# Substitutions in a minibinder against a PD-(D/E)XK nuclease family transposase

The target is a PD-(D/E)XK nuclease family transposase from Eubacteriales, possibly a single domain of the full protein. The site combines helices, strands and loops, and the binder is a 94-residue minibinder.

Target sequence: MKESEKQSRILEREKLIEEVKKLTLFDDVFMSAVLEDIPACQHVLRILTGISDLSIRTVKSQYHITKLVSKRPRLDIFVETTDNQIYIIEVQKEDKGNHSKRVRYYRAMADSELLRRGESYEKIPKCSLFYISETDIWNRGSTVYPIYKYLGNTGEEYEDGQHIIFVNAEVDDYTEIAELMKYFKTADPEDDSQGALSKRVRFLKGEKKGLDIMSNFGERMEKRGEERGEKRAERRLILGLLKAG

Starting binder: GGYLVMKVNGERIRLPLAAPKLIKNLIKIVRGEASELDRREAFFGAKLVKDLPPEIQRKVIKEFVRRRGLDPSVADEAFELLLKIIEEVEEEER

This is the structural model for those sequences.
Amino acid sequence: MKESEKQSRILEREKLIEEVKKLTLFDDVFMSAVLEDIPACQHVLRILTGISDLSIRTVKSQYHITKLVSKRPRLDIFVETTDNQIYIIEVQKEDKGNHSKRVRYYRAMADSELLRRGESYEKIPKCSLFYISETDIWNRGSTVYPIYKYLGNTGEEYEDGQHIIFVNAEVDDYTEIAELMKYFKTADPEDDSQGALSKRVRFLKGEKKGLDIMSNFGERMEKRGEERGEKRAERRLILGLLKAG
Amino acid sequence: GGYLVMKVNGERIRLPLAAPKLIKNLIKIVRGEASELDRREAFFGAKLVKDLPPEIQRKVIKEFVRRRGLDPSVADEAFELLLKIIEEVEEEER
Repeated sequence: MKESEKQSRILEREKLIEEVKKLTLFDDVFMSAVLEDIPACQHVLRILTGISDLSIRTVKSQYHITKLVSKRPRLDIFVETTDNQIYIIEVQKEDKGNHSKRVRYYRAMADSELLRRGESYEKIPKCSLFYISETDIWNRGSTVYPIYKYLGNTGEEYEDGQHIIFVNAEVDDYTEIAELMKYFKTADPEDDSQGALSKRVRFLKGEKKGLDIMSNFGERMEKRGEERGEKRAERRLILGLLKAG
Repeated sequence: GGYLVMKVNGERIRLPLAAPKLIKNLIKIVRGEASELDRREAFFGAKLVKDLPPEIQRKVIKEFVRRRGLDPSVADEAFELLLKIIEEVEEEER
């Protein structure tokens, strides 16, 4: 490798590093890289749920639901806890509309993964989906909108273990969730306020090994595009994934 | 699960999910700014928070009023209003 080509690669890496520093947790590729770290994801879920001793067994990022042949959504973060509860975290940077139908479809597809043939319906685990948006998509002035089901003529709650919680970064209700959402909007590596989450973000944005992880995500997307013969679209896609989330 | 956490003078207080919106609506009512929808939501929210101890209700309302930069008397009025709404809720559930 010529010395000039080595210098050009160093400059490209430095440009990528500067772009990674601009990412927020509303960029879904960045959010996925951050929350792959169990301590960081555990911090986030403990705040979102209010369960201070919530313990994660596994995290899957950018999880493809593969059991059905129809439209197959990709989930940003799929988590199983040590007590066998399922959590899904989705972020939405732009308000594209259709949120309720999108969440309905994601729930249906996720549920199809939770029960094997021959298992009792009783074994379906509790599953909570946190749909996190930058803006207050319901425009009712709350940070958090839990969705409950009721018997329509009695008002009694219909509890099936399926929970949907909308969360936004627009409304400040002075709770720990609102503080977490302020952090989501910036992902500032100098902001130490979010414990293990802050440590993970600082690692990815500031340390050599962390920046190598972010570079590897970009290289993986670039290689996948080359195998399909779309080099210039690949570079724009990688930048878009890193920025758009 | 399903609770919010608010820090008041370093103490972590667990709140029902409905509490922030309820408090905002109580403040609107006290200030003469509430719509009919705001009042209905306050009644519904009171159903969801009525089991929270009164001393915690007052502490959280005071903190909301403080953080919004409002006159402390608004907190006293909002708390008294909440007590009245809770009485109405409990009477209807009989």

On the target, the site includes the stretch from D173 to I177, a loop from R140 to S142, strand residues such as V144, P146 and I165, and a helix end around L48 to G50. All structures and binding effects here are computed, not measured, and may be mistaken. Each mutant is compared with the current lead, initially the starting binder.

## R12K and R67E

Binder R12, on strand 2, forms a salt bridge with target E176, while R67, on helix 3, rests against target Y174. The R12K/R67E variant is predicted to bind much less strongly, so the current lead stays. The mutant yields no reliable pose, and its contacts are unknown. A shorter side chain at 12 or a reversed charge at 67 could suit this acidic stretch poorly, but the effects cannot be separated.

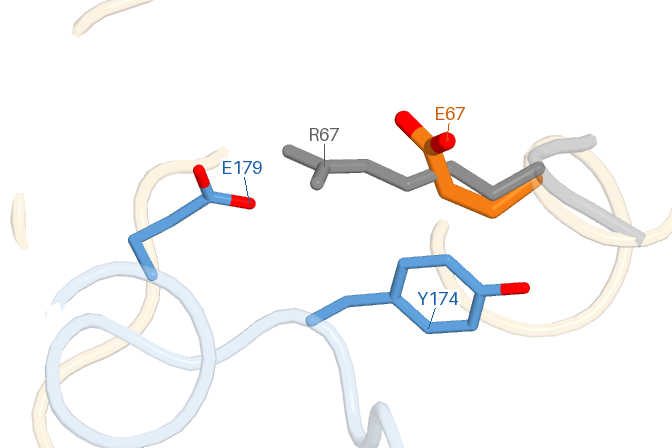
R67E near target Y174 and E179, with the old side chain gray, the new one orange and target residues blue. Here and below, any dashes link polar atoms that lie close in one sampled model; the text goes by what most predictions agree on, which may be fewer bonds.

## F44D and F64Y

Binder F44, on helix 2, grazes target Y150, and F64, on helix 3, lies against target Y174. The pair is a predicted gain for binding and becomes the current lead. D44 makes no lasting contact, whereas Y64 touches both target D173 and Y174 and hydrogen-bonds to the D173 backbone. Keeping the ring while adding a hydroxyl plausibly helps, although F44D may also contribute.

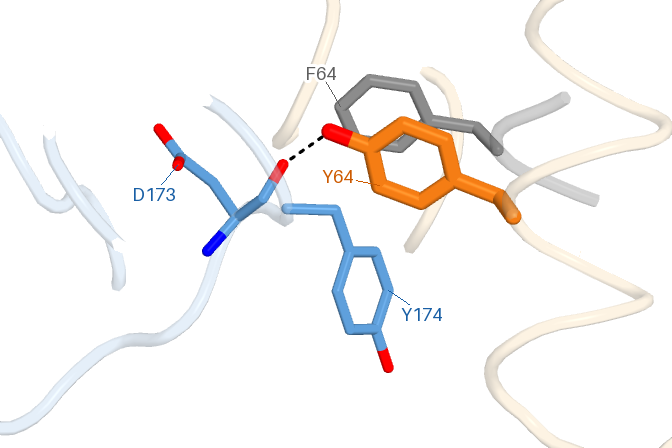
F64Y beside target D173 and Y174.

## Y64K

Binder Y64 sets its ring against target D173 and Y174 and bonds to the D173 backbone. When Y64K is applied, contact with the target is expected to weaken sharply. The mutant cannot be placed with confidence, and tyrosine stays. A flexible, charged lysine probably cannot replace the flat surface that phenylalanine and tyrosine offer this loop, even with an aspartate nearby.

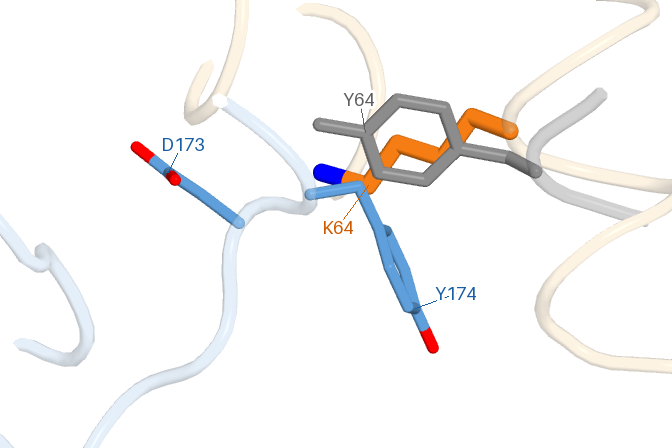
Y64K beside target D173 and Y174.

## L4A

Binder L4, on strand 1, touches target V144 and T175. The L4A variant is predicted to bind more strongly, and it becomes the current lead. A4 keeps only the T175 contact, but binder L17 now reaches V144, and binder Y3 moves its hydrogen bond from the backbone of target G50 to that of T49. The smaller side chain may let neighboring residues settle more comfortably. The computed gain comes even though binder Y64 loses its hydrogen bond and binder K21 approaches the like charge of target R140.

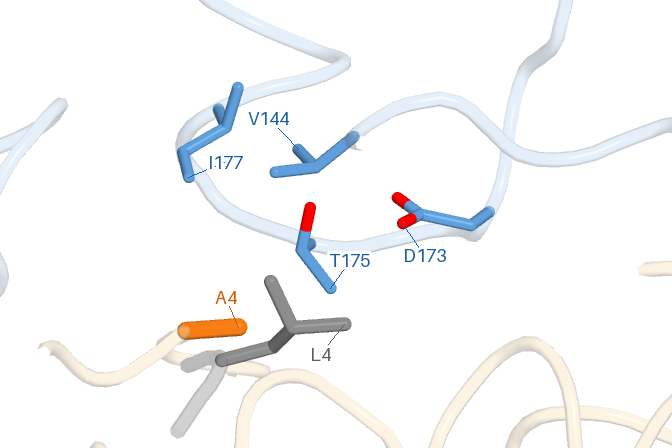
L4A among target V144, D173, T175 and I177.

## V5N

Binder V5, on strand 1, lies against target E176, and their backbones share a hydrogen bond. V5N is predicted to be roughly binding-neutral and is not kept. N5 preserves both interactions, while contacts elsewhere are traded, with binder A4 gaining target I177 and binder Y3 losing its bond to T49. A main-chain bond probably depends little on which of these side chains is present.

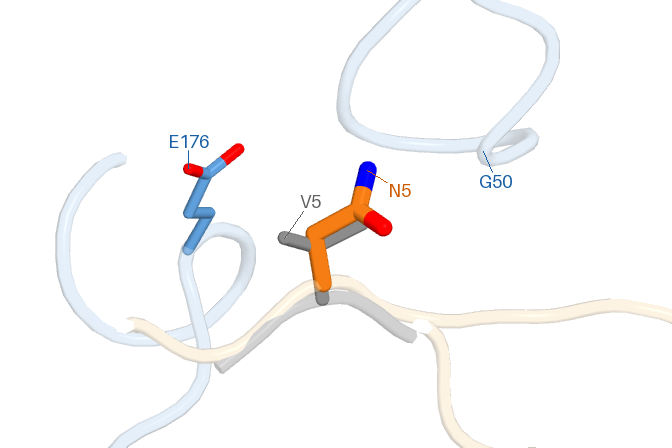
V5N with target G50 and E176.

## K7R and D38S

Binder K7, on strand 1, touches target E176, and D38, on helix 2, forms a salt bridge with target R140. When K7R and D38S are applied, contact with the target is expected to weaken, so the current lead stands. R7 gains a salt bridge with E176, but S38 has no stable partner, and binder K21 and L37 lose packing along the target's R140 loop. Loosening that loop may cost more than the new bridge returns, though neither substitution is tested alone.

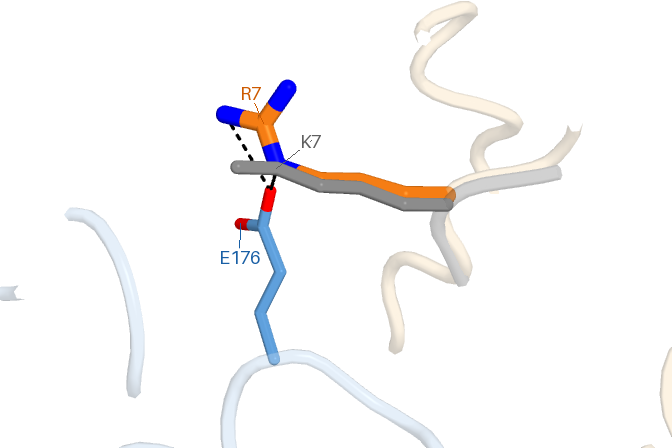
K7R beside target E176.

## L17Y

Binder L17 sits in a loop, against target V144 and P146. The L17Y variant is predicted to bind much more strongly and becomes the current lead. Y17 keeps those contacts, extends to target I165 and I177, and hydrogen-bonds to the backbone of target L48. Binder G1 and Y3 also gain hydrogen bonds, to target H163 and G50 respectively. The larger ring seems to fill a hydrophobic hollow more completely, with its hydroxyl finding a polar partner at the edge.

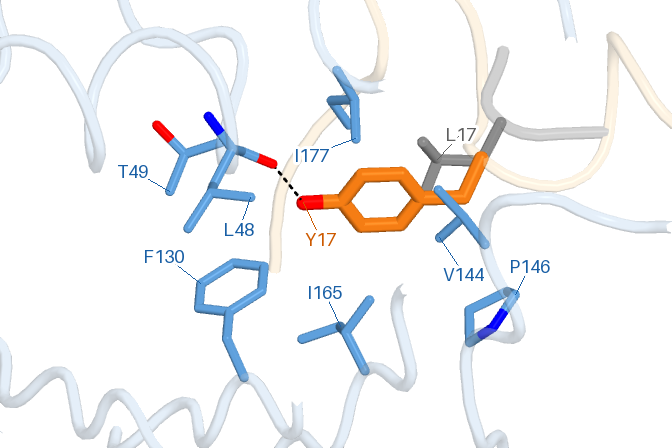
L17Y among target L48, T49, F130, V144, P146, I165 and I177.

## K7Q and L48R

Binder K7 now only brushes target E176, while binder L48, on helix 2, leans on target Y148. The pair is expected to be about binding-neutral and is not carried forward. Q7 hydrogen-bonds to E176, and R48 keeps the Y148 contact while adding a hydrogen bond to target Y150 and a salt bridge with target E157. These polar interactions may only repay the cost of displacing water and ordering flexible side chains.

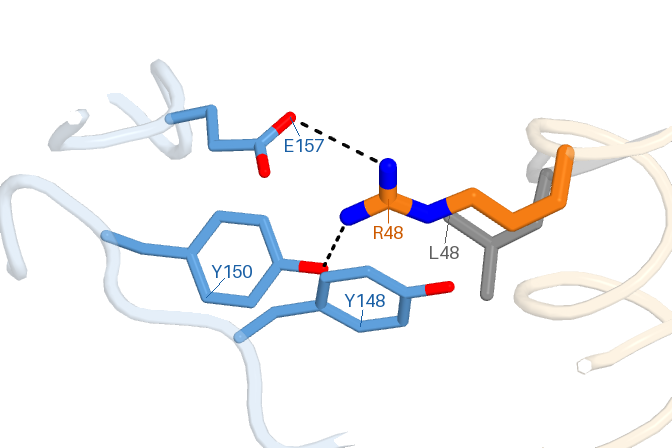
Binder L48R with target Y148, Y150 and E157.

## K21L and R67G

Binder K21, on helix 1, touches target G141 and S142 and hydrogen-bonds to the R140 backbone, close to that arginine's positive charge. Binder R67 rests on target Y174. The K21L/R67G variant is predicted to bind about as strongly as the current lead, which stays. L21 retains only the S142 contact, and G67 bonds to Y174 through its backbone. Relief of charge repulsion may offset the lost hydrogen bond at 21, or the substitutions may offset each other.

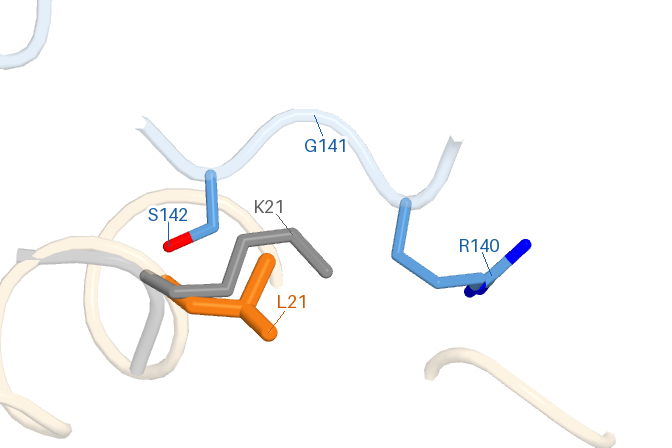
K21L beside target R140, G141 and S142.

## K7F and R14T

Binder K7 makes marginal contact with target E176, and R14, on strand 2, hydrogen-bonds to the backbone of target G50. The pair is a large predicted loss for binding and is dropped. No dependable pose emerges. Threonine is probably too short to reach G50, and phenylalanine may be a poor neighbor for an acidic side chain, so either or both could be responsible.

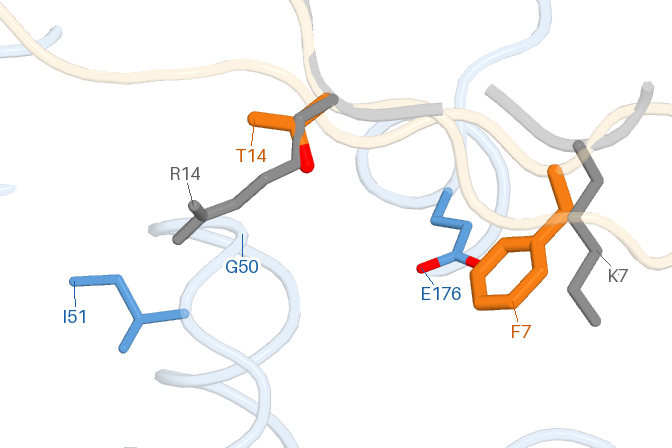
K7F and R14T laid onto the earlier design's pose, with target G50, I51 and E176.

## P20L and R68V

Binder P20, on helix 1, meets target D173, and R68, on helix 3, lies along target Y174. When P20L and R68V are applied, contact with the target is expected to weaken, and neither is kept. L20 touches target T175 as well as D173, but V68 scarcely reaches Y174, and binder G1 loses its bond to target H163. Reduced coverage of Y174 or the loss of proline's rigidity could explain the decline.

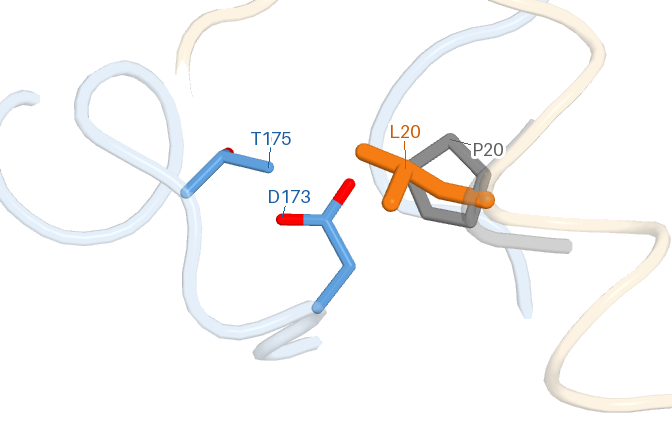
P20L beside target D173 and T175.

## L37K

Binder L37, on helix 2, rests against target R140. The L37K variant is predicted to bind about as strongly, leaving the current lead in place. K37 still lies along R140, now with like charges close together. Its hydrocarbon stem may stand in for leucine, while binder D38 and E41 may soften the repulsion.

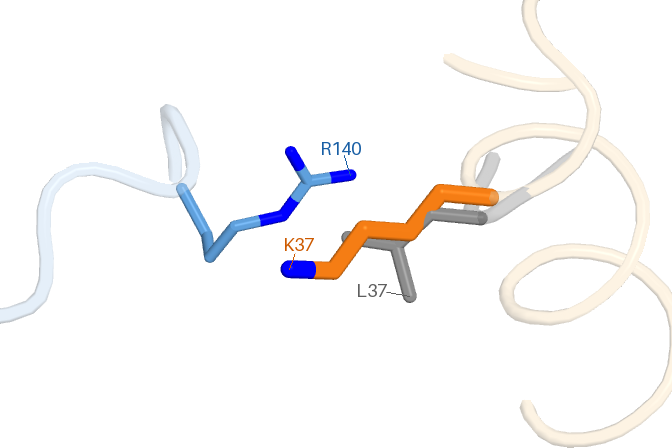
L37K beside target R140.

## L48F

Binder L48 contacts the ring of target Y148. L48F is computed to be essentially binding-neutral and is not adopted. F48 touches the same residue without gaining another partner, and the bond from binder G1 to target H163 disappears. Leucine, arginine and phenylalanine all reach Y148, which suggests a permissive contact that gains little from extra bulk.

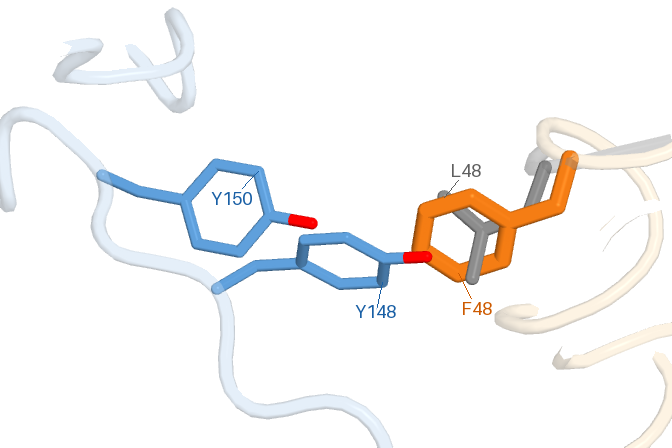
Binder L48F with target Y148 and Y150.

## R67I

Binder R67 lies against target Y174. When R67I is applied, contact with the target is expected to persist largely unchanged, so the current lead stays. I67 also meets Y174, and binder Y64 regains its bond to the target D173 backbone, while binder R68 loses Y174 and G1 loses its bond to H163. A positive charge at 67 appears dispensable.

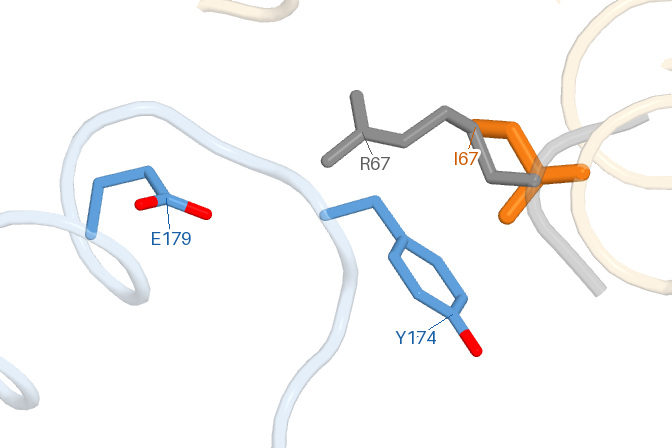
R67I near target Y174 and E179.

## K21Q

Binder K21 bonds to the backbone of target R140, sits near its charge, and touches G141 and S142. The K21Q variant is predicted to bind about as strongly and is not retained. Q21 keeps the hydrogen bond and the S142 contact, shedding both the repulsion and the G141 contact. The repulsion may be mild, or its removal may be balanced by the lost packing.

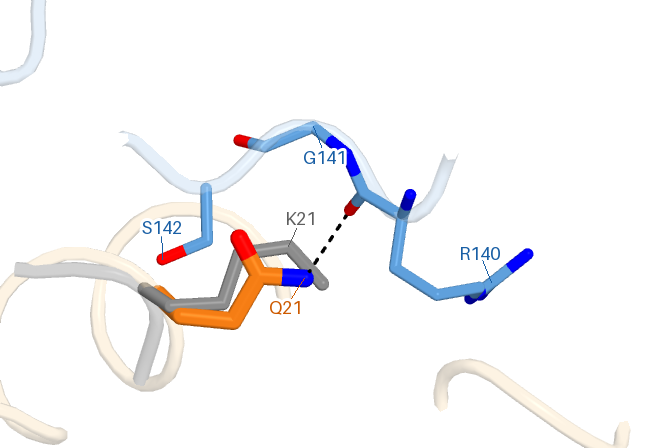
K21Q beside target R140, G141 and S142.

## The design with L4A, L17Y, F44D and F64Y

The best design of the series carries L4A, L17Y, F44D and F64Y. Its modelled interface is confident, and it is predicted to bind much more strongly than the starting binder.

Final binder: GGYAVMKVNGERIRLPYAAPKLIKNLIKIVRGEASELDRREAFDGAKLVKDLPPEIQRKVIKEYVRRRGLDPSVADEAFELLLKIIEEVEEEER

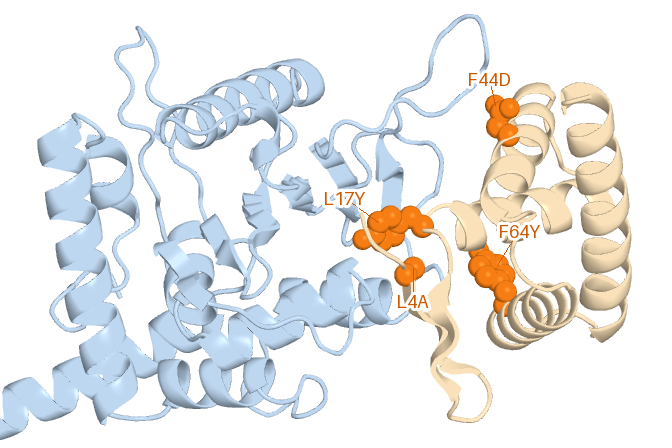
The whole final complex, with the target pale blue, the binder pale orange and side chains that differ from the start as orange spheres.

The predictions most clearly favor tyrosine at binder position 17, where it spans target V144, P146, I165 and I177 and bonds to the backbone of target L48. They also favor an aromatic ring at 64 against target D173 and Y174, and a small residue at 4 beside T175. Around these, the favored design holds target E176 through the V5 backbone and R12, target G50 through Y3 and R14, and target R140 through the acidic D38 and E41, although their individual contributions are not isolated.

Binder positions 5, 21, 37, 48 and 67 accept some alternatives with no predicted gain, and extra polar contacts do not reliably help. The predictions disfavor lysine at 64 and the pairs R12K/R67E, K7F/R14T, K7R/D38S and P20L/R68V. They point toward filling the target's hydrophobic patch while preserving the ring beside Y174, the reach to G50 and the acidic partners of R140.